Designing a small helical binder for an ArsR family regulator

A helical surface that mixes bulky aromatic rings with charged groups poses a problem of fit: a binder must cover the greasy patches without crowding them or stranding a charge away from water. Here that surface belongs to a transcriptional regulator of the ArsR family, and the binder is an 80-residue miniprotein. Every structure and outcome below is a computed estimate, with nothing measured.

Target sequence: MPEDLDRVWKALGDETRRSILDFLRDGPRTTTEIVAQFPQLSRFGVMKHIDVLREASLILTREQGRQRINTLNAVPIQQIYERWVSRYEGFWASTLLRIRDDAEPASAPEDPPRSTDPEDP

Starting binder: SEERRAAALARLRRKAEEEAEELAREVGGNISEEDAREFSDFLFEIGAVVLAANPDEDNEDQALGLLEWLRDIFRDILRQ

The two are predicted to dock like this:
């Protein structure tokens, strides 16, 4: 059992972290926007939650100028599900691609490729 | 205590079953009872990891909340 799987579940076991992910379901958010969304918490507390989510690969953070933009990443959830329920494997691959494009789907004509690659480091 | 842990795991099992059945109904009923049971087992194992993470805290509510959250996520995806 890889520690990364336990890290994902432990990251998801906190209500505040789940609420942060819910906020990201509608599209990418800057770290400043996330901090503003949780005024009952200190900035440091929110940033610690973001770090936990990033360490579990549940969000992807990109720097653009002086801003940090955070995006929801459902890949770890899909990968864990596929390990436990093979009958749904193709279903989750399609779902994963839909989550990645969730914010505003462009009129892109490409079909998602099928991938069975090993886990990244 | 062992009795408290066993009771929490039993409640988690029931919650996992309820959430999997609800998801199956919401996506149009194309999922057999066997498929729903397999998904329920998946949810239960996820919740058990959360429940074990901090034994001295009230982790049951966190585990139950996670299962509901996952069902909501998957429902939204599967309905599109």
């Amino acid at each position: 059992m890889p520690e990364d799987l336990d890290r994902v579940w432990k990251a998801l076991g906190d209500e505040t972290r789940r609420s942060i992910l819910d906020f990201l379901r509608d599209g990418p958010r800057t770290t400043t926007e996330i901090v503003a969304q949780f005024p009952q918490l200190s900035r440091f507390g929110v940033m610690k939650h973001i770090d936990v989510l990033r360490e579990a690969s549940l969000i992807l953070t990109r720097e653009q100028g002086r801003q940090r933009i955070n995006t929801l990443n459902a890949v770890p959830i899909q990968q864990i599900y596929e390990r436990w329920v093979s009958r749904y494997e193709g279903f989750w691959a399609s779902t994963l691609l839909r989550i990645r494009d969730d914010a505003e789907p462009a009129s892109a004509p490409e079909d998602p490729p099928r991938s069975t690659d090993p886990e990244d480091p | 205590s062992e009795e408290r842990r066993a009771a929490a795991l039993a409640r988690l099992r029931r919650k996992a079953e309820e959430e999997a059945e609800e998801l199956a109904r919401e996506v149009g009923g194309n999922i057999s009872e066997e498929d729903a049971r397999e998904f329920s087992d998946f949810l239960f194992e996820i919740g058990a990891v959360v429940l074990a993470a901090n034994p001295d805290e009230d982790n049951e509510d966190q585990a139950l909340g996670l299962l509901e959250w996952l069902r909501d996520i998957f429902r939204d995806i599967l309905r599109q």

At the start, the binder's second and third helices form the interface. Each trial edits the running best, initially this starting design, and is compared with it.

Trial 1 combines Glu45Met and Gly65Phe. Glu45 has no lasting target contact, and Gly65 grazes target Arg18. The pair is predicted to make the binder hold the target less well. No reliable pose emerges; a ring may crowd the space beside Arg18, but either edit could be responsible.

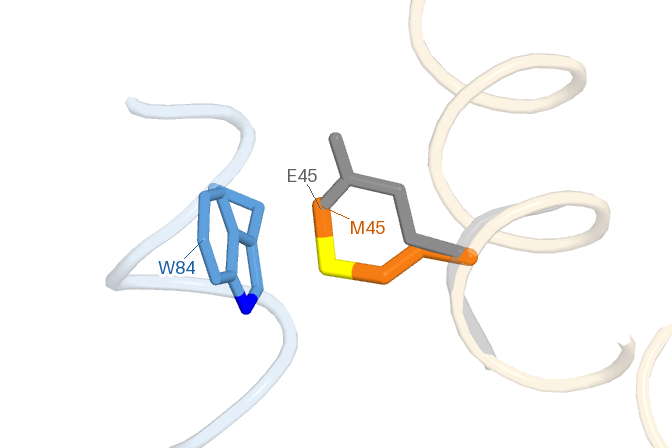
Glu45Met on the earlier pose near target Trp84, with the old side chain gray, the new one orange and the target blue. Each close-up shows one of several predicted models, with close polar atoms joined by dashes; the text counts only contacts that most of the models share.

Trial 2 makes Ile46Gly and Leu66Tyr, at residues resting on target Trp9 and Leu12 respectively. The target is expected to find this an essentially unchanged partner. Gly46 only brushes Trp9, while Tyr66 keeps Leu12 and both packs against and hydrogen-bonds to Trp9. Gains and losses may cancel. The starting design stays.

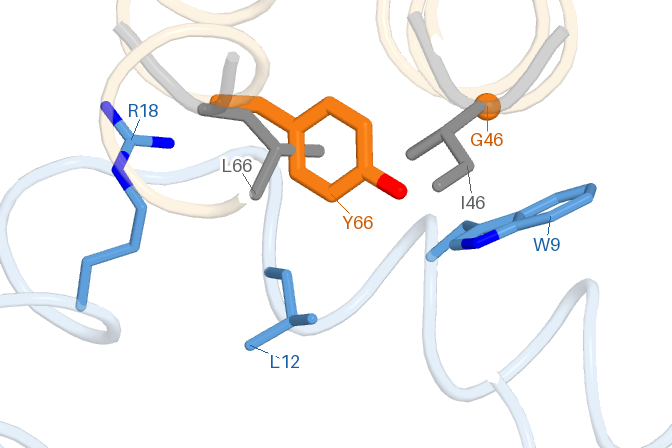
Leu66Tyr and Ile46Gly with target Trp9, Leu12 and Arg18.

Trial 3 brings Phe42Val, Val50Tyr, Trp69His and Ile73Asp. Phe42 lies against target Ile80 and Trp84, and Val50 against target Trp9. Trp69 covers target Leu12, Arg18, Leu21 and Asp22, hydrogen-bonding to the last, while Ile73 skims target Arg25. The set weakens predicted binding, and the model finds no convincing placement. Shrinking two large aromatics plausibly removes important packing, though no edit is tested alone.

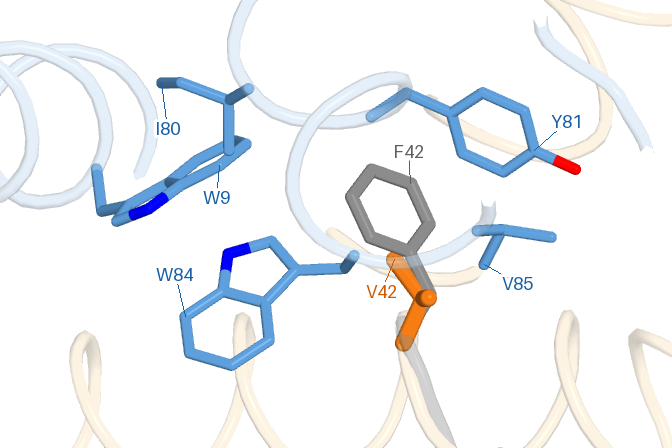
Phe42Val on the earlier pose, with target Trp9, Ile80 and Trp84.

Trial 4 pairs Phe39Tyr with Leu78Met, where the old side chains touch target Trp92 and Phe91 respectively. The modelled binder now holds the target better and becomes the running best. The pose shifts, putting Tyr39 on target Trp84 and Met78 on Trp92. A ring with a polar tip and a flexible nonpolar chain may settle more easily among these aromatics, but the credit cannot be divided.

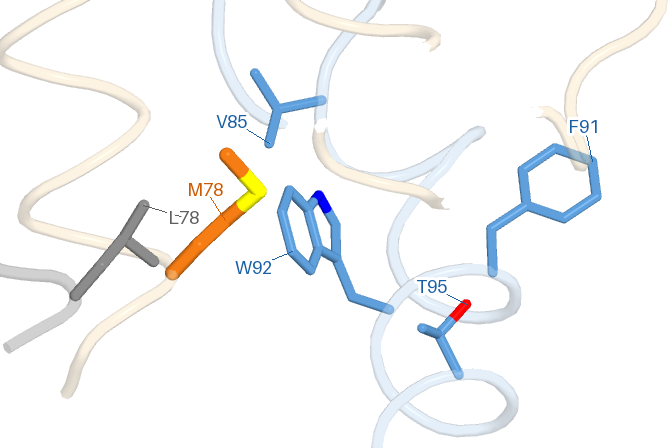
Leu78Met with target Val85, Phe91 and Trp92.

Trial 5 is Asn30Tyr, at a loop position with no consistent target contact. The target should find the binder about as tight a partner as before, by prediction. The tyrosine finds no steady contact either, which probably explains the indifference, and it is not kept.

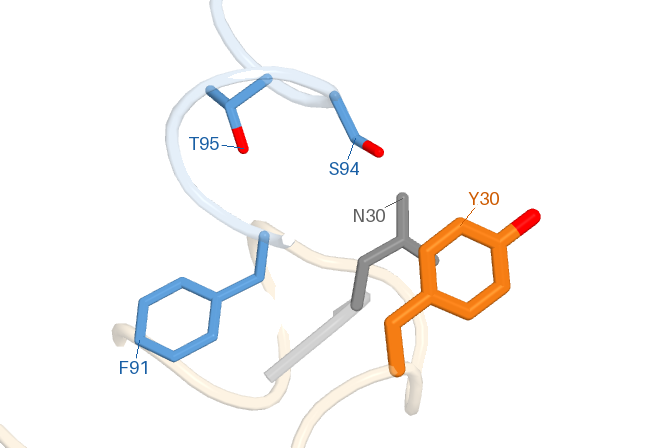
Asn30Tyr near target Phe91, Ser94 and Thr95.

Trial 6 makes Phe42Met and Gly65Asp. Phe42 now spans target Trp9 and Trp84, and Gly65 lightly touches target Arg18. The edits weaken computed binding. Asp65 forms a salt bridge with Arg18, but the pose moves and Met42 lies on target Tyr88 instead of the tryptophans. An attractive charge pair is no guarantee, and here it may not repay the lost ring.

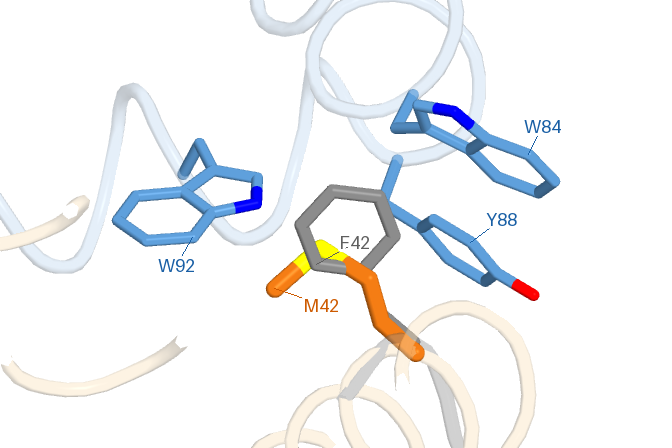
Phe42Met with target Trp84, Tyr88 and Trp92, the old binder overlaid on the new pose.

Trial 7 combines Ser32Pro, in a loop with no steady hold on the target, and Ala53Asp, where alanine just reaches target Lys10. The binder is predicted to bind better, and both edits join the running best. In the shifted pose Asp53 packs against Lys10, while Pro32 still makes no regular contact. A negative charge near lysine could help, as could a stiffer loop.

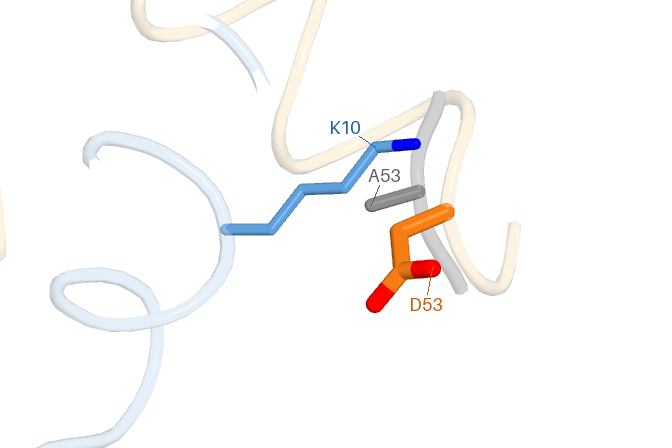
Ala53Asp beside target Lys10.

Trial 8 pairs Phe42Met with Ile77Leu. Phe42 contacts target Trp9, Ile80 and Trp84, and binder Ile77 leans on target Tyr81. The target is predicted to find this a far looser partner. Leu77 retains Tyr81, but the pose changes, and Met42 touches Trp84 and target Tyr88 while giving up Trp9 and Ile80. Together with trials 3 and 6, this suggests that position 42 needs a broad ring to link the target's helices.

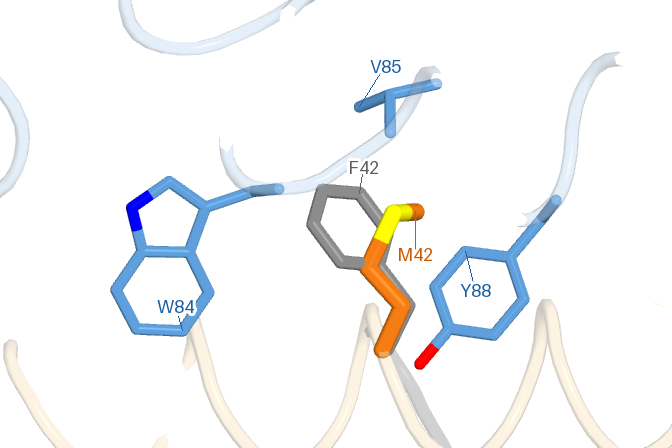
Phe42Met with target Trp84, Val85 and Tyr88, the old binder overlaid on the new pose.

Trial 9 is Ile46Ala alone, at a residue packed against target Trp9. It improves predicted binding and is carried forward. Alanine still touches Trp9, and binder Leu66 now reaches that ring too. A methyl group probably leaves the tryptophan room to settle while keeping contact that glycine largely lost in trial 2. Alanine also favors a helix.

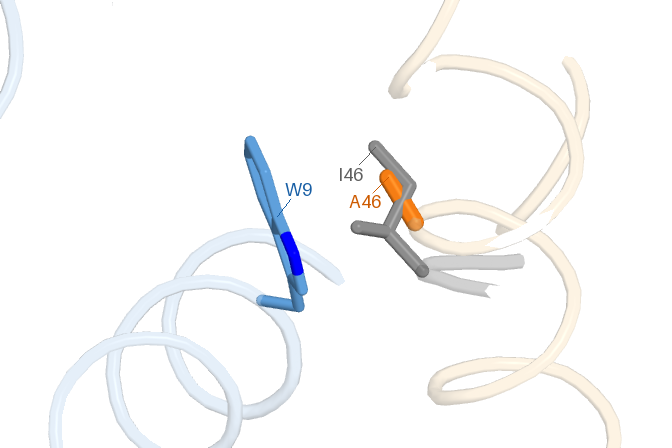
Ile46Ala against target Trp9.

Trial 10 makes Val49Thr and Met78Phe. Val49 contacts target Asp6, Trp9 and Lys10, and Met78 now rests on target Tyr81. In the model, the binder holds the target less well. Thr49 keeps the same neighbors, but Phe78 moves to target Trp92, the pose shifts, and binder Trp69 and Phe74 lose target Ile77 and Ile80 respectively. The rigid ring at 78 is the likelier cause.

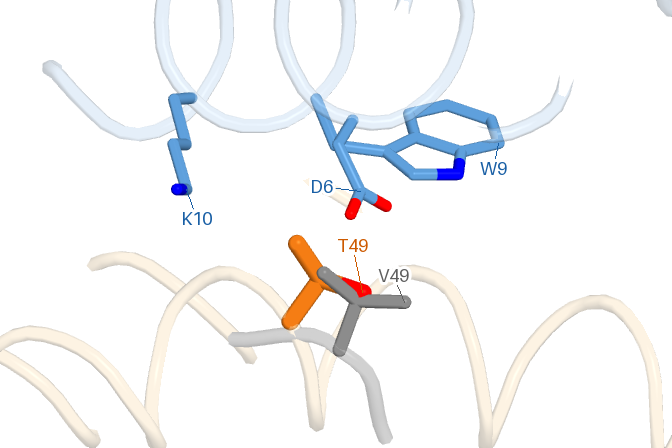
Val49Thr with target Asp6, Trp9 and Lys10.

Trial 11 introduces Tyr39Arg and Ala46Glu, replacing residues that sit on target Tyr88 and Trp9 respectively. The target is expected to find a much looser partner. Arg39 contacts target Trp84 and Tyr88, and Glu46 hydrogen-bonds to Trp9, but binder Val49 loses Trp9 and target Asp6. Pushing charges against these rings probably costs more in lost hydration than the new contacts return.

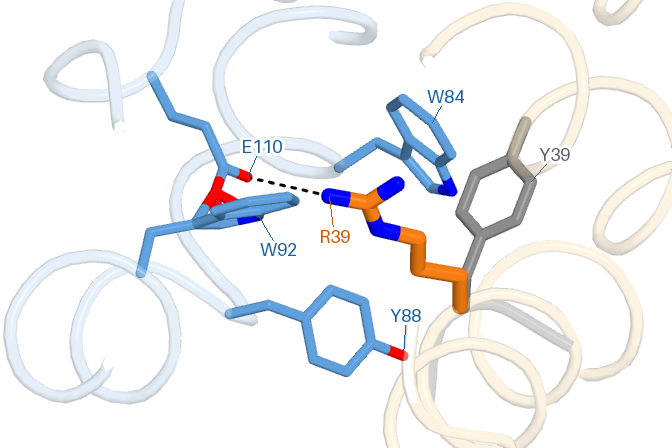
Tyr39Arg with target Trp84, Tyr88 and Trp92, the old binder overlaid on the new pose.

Trial 12 pairs Leu23Phe, where the first helix meets target Tyr88, with Asn30Arg, which grazes target Phe91. The edits have little effect on computed binding and are not retained. Phe23 adds target Val85 to its contacts, and Arg30 remains peripheral. The larger ring seems tolerated, with no evident gain.

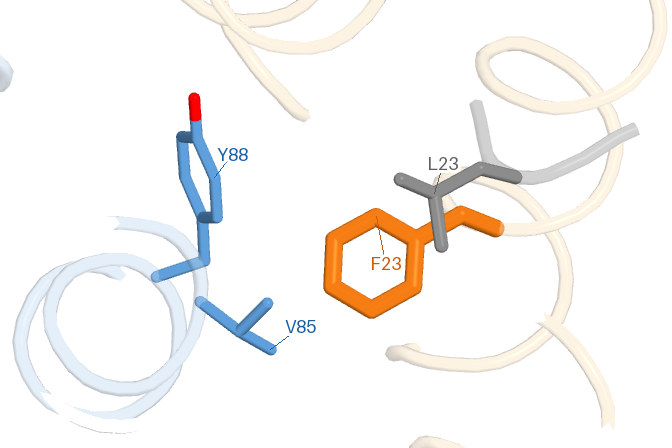
Leu23Phe with target Val85 and Tyr88.

Trial 13 is Asp35Glu, at a residue with a backbone-mediated hydrogen bond to target Tyr88. The binder is predicted to bind much as before. Glutamate preserves that bond and adds packing on Tyr88, though binder Trp69 loses target Ile77. Either acid apparently serves, and Asp35 stays.

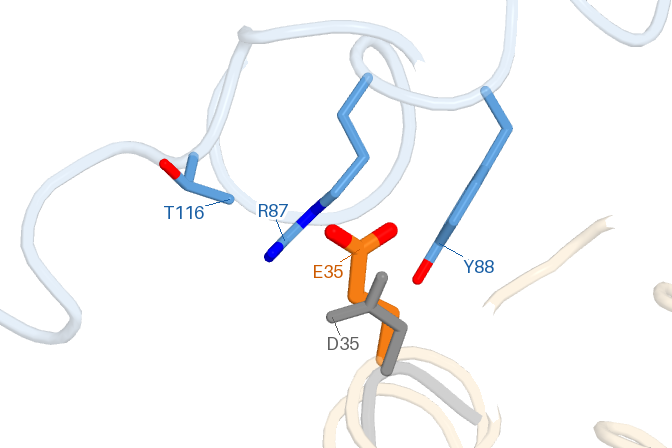
Asp35Glu with target Arg87 and Tyr88, the old binder overlaid on the new pose.

Trial 14 makes Leu70Lys and Met78Ala, at residues touching target Trp9 and Tyr81 respectively. The prediction is that the target finds a far looser partner. The complex has no dependable pose. Both edits give up hydrophobic packing, one by adding charge and one by removing bulk, so either might be the cause.

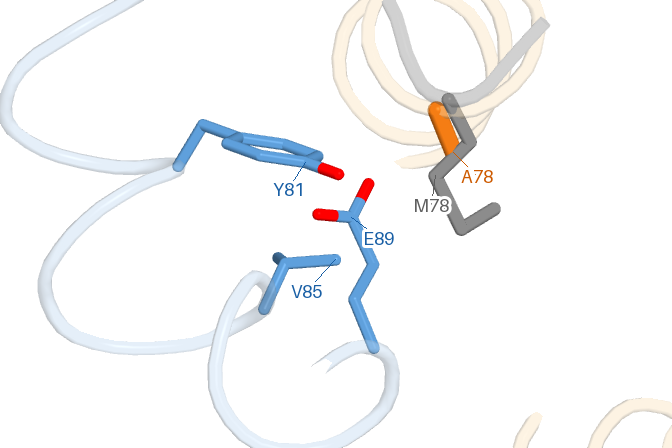
Met78Ala on the earlier pose, with target Tyr81, Val85 and Glu89.

Trial 15 combines Ala36Leu and Tyr39Phe. Ala36 brushes target Tyr88, and Tyr39 packs against it. The pair weakens modelled binding. The pose shifts, turning both residues toward target Trp92, and binder Leu23, Ile31 and Asp35 all lose their hold on Tyr88. As in trial 4, tyrosine at 39 belongs to the preferred design, although the bulkier Leu36 could also be at fault.

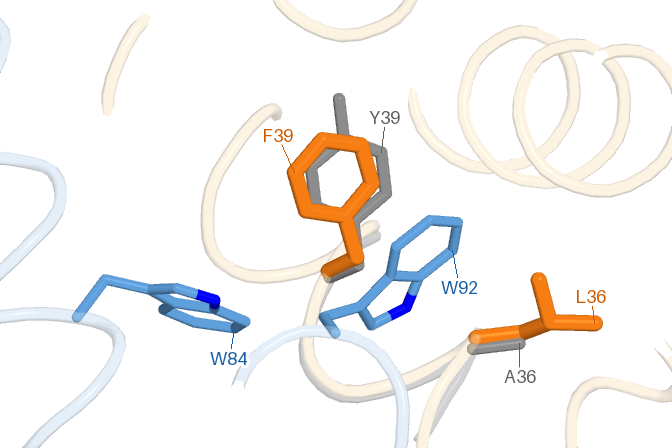
Tyr39Phe and Ala36Leu with target Trp84 and Trp92, the old binder overlaid on the new pose.

Trial 16 makes Leu66Arg and Met78Phe. Leu66 fits against target Trp9 and Leu12, and Met78 against target Tyr81. The binder is predicted to bind far worse, and no trustworthy pose remains. Phe78 still allowed a pose in trial 10, which casts suspicion on Arg66, a charge placed on a nonpolar patch near target Arg18. Uncharged tyrosine was tolerated there in trial 2.

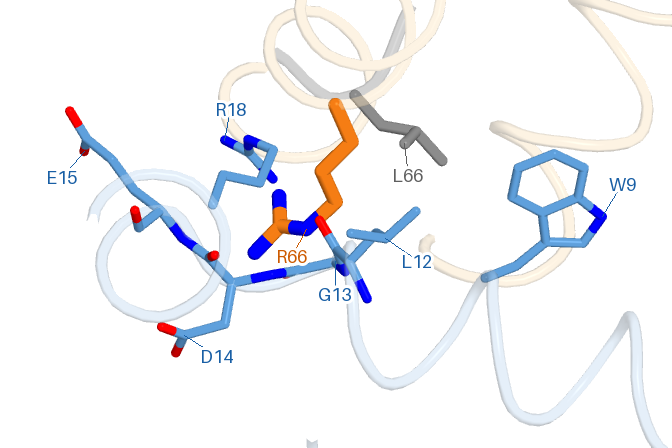
Leu66Arg on the earlier pose, with target Trp9, Leu12 and Arg18.

Trial 17 brings Leu23Phe, Val49Thr, Glu60Val and Ile77Arg. Leu23 touches target Tyr88, Val49 touches target Asp6, Trp9 and Lys10, Glu60 has no steady contact, and binder Ile77 lies on target Tyr81. The target is predicted to find this a tighter partner, and all four edits are kept. In the shifted pose Phe23 adds target Val85, Thr49 keeps its neighbors and Val60 stays clear. Arg77 still packs on Tyr81 and hydrogen-bonds to target Gln78. Arginine's long stem and polar tip plausibly suit that pairing, but its contribution is not isolated.

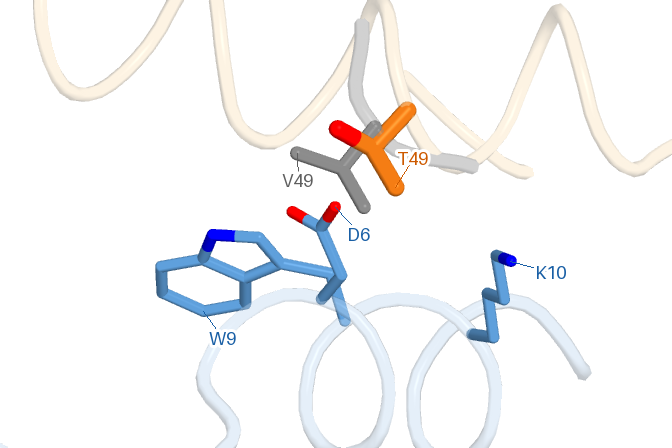
Val49Thr with target Asp6, Trp9 and Lys10.

That design is the best overall, predicted to bind far better than the start and with a confidently modelled interface. It carries Leu23Phe, Ser32Pro, Phe39Tyr, Ile46Ala, Val49Thr, Ala53Asp, Glu60Val, Ile77Arg and Leu78Met.

Final binder: SEERRAAALARLRRKAEEEAEEFAREVGGNIPEEDAREYSDFLFEAGATVLADNPDEDNVDQALGLLEWLRDIFRDRMRQ

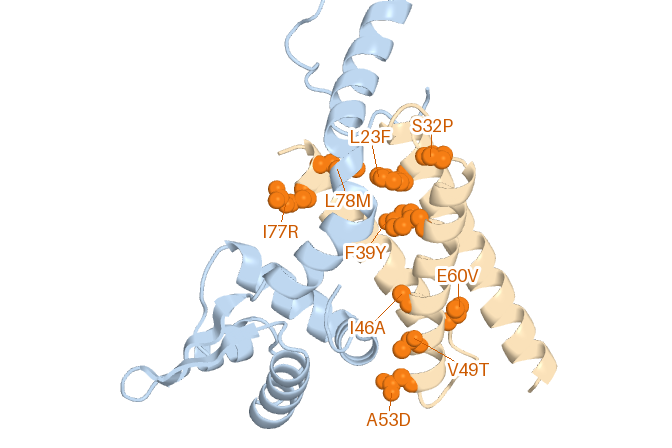
The final complex, with the target pale blue, the binder pale orange and side chains that differ from the start as orange spheres.

For this target, the predictions favor close, uncharged packing around its aromatic rings. Target Trp9 is best served by a small alanine at binder position 46, with nonpolar residues at 66 and 70 and a phenylalanine at 42 that also reaches target Ile80 and Trp84. Binder Trp69 covers target Leu12 and Leu21 and hydrogen-bonds to Asp22. Around target Tyr81, Trp84, Val85 and Tyr88, the favored designs use tyrosine at 39, flexible methionine at 78 and leucine or phenylalanine at 23.

Charges fit best where they have polar partners: binder Asp53 by target Lys10, binder Asp76 by target Arg25, and binder Arg77 by target Gln78. The predictions argue against shrinking the rings at 42 and 69, putting alanine or phenylalanine at 78, and placing charges at 39, 46, 66 or 70. Those warnings all come from combined edits, so they are less certain than the isolated gain from Ile46Ala.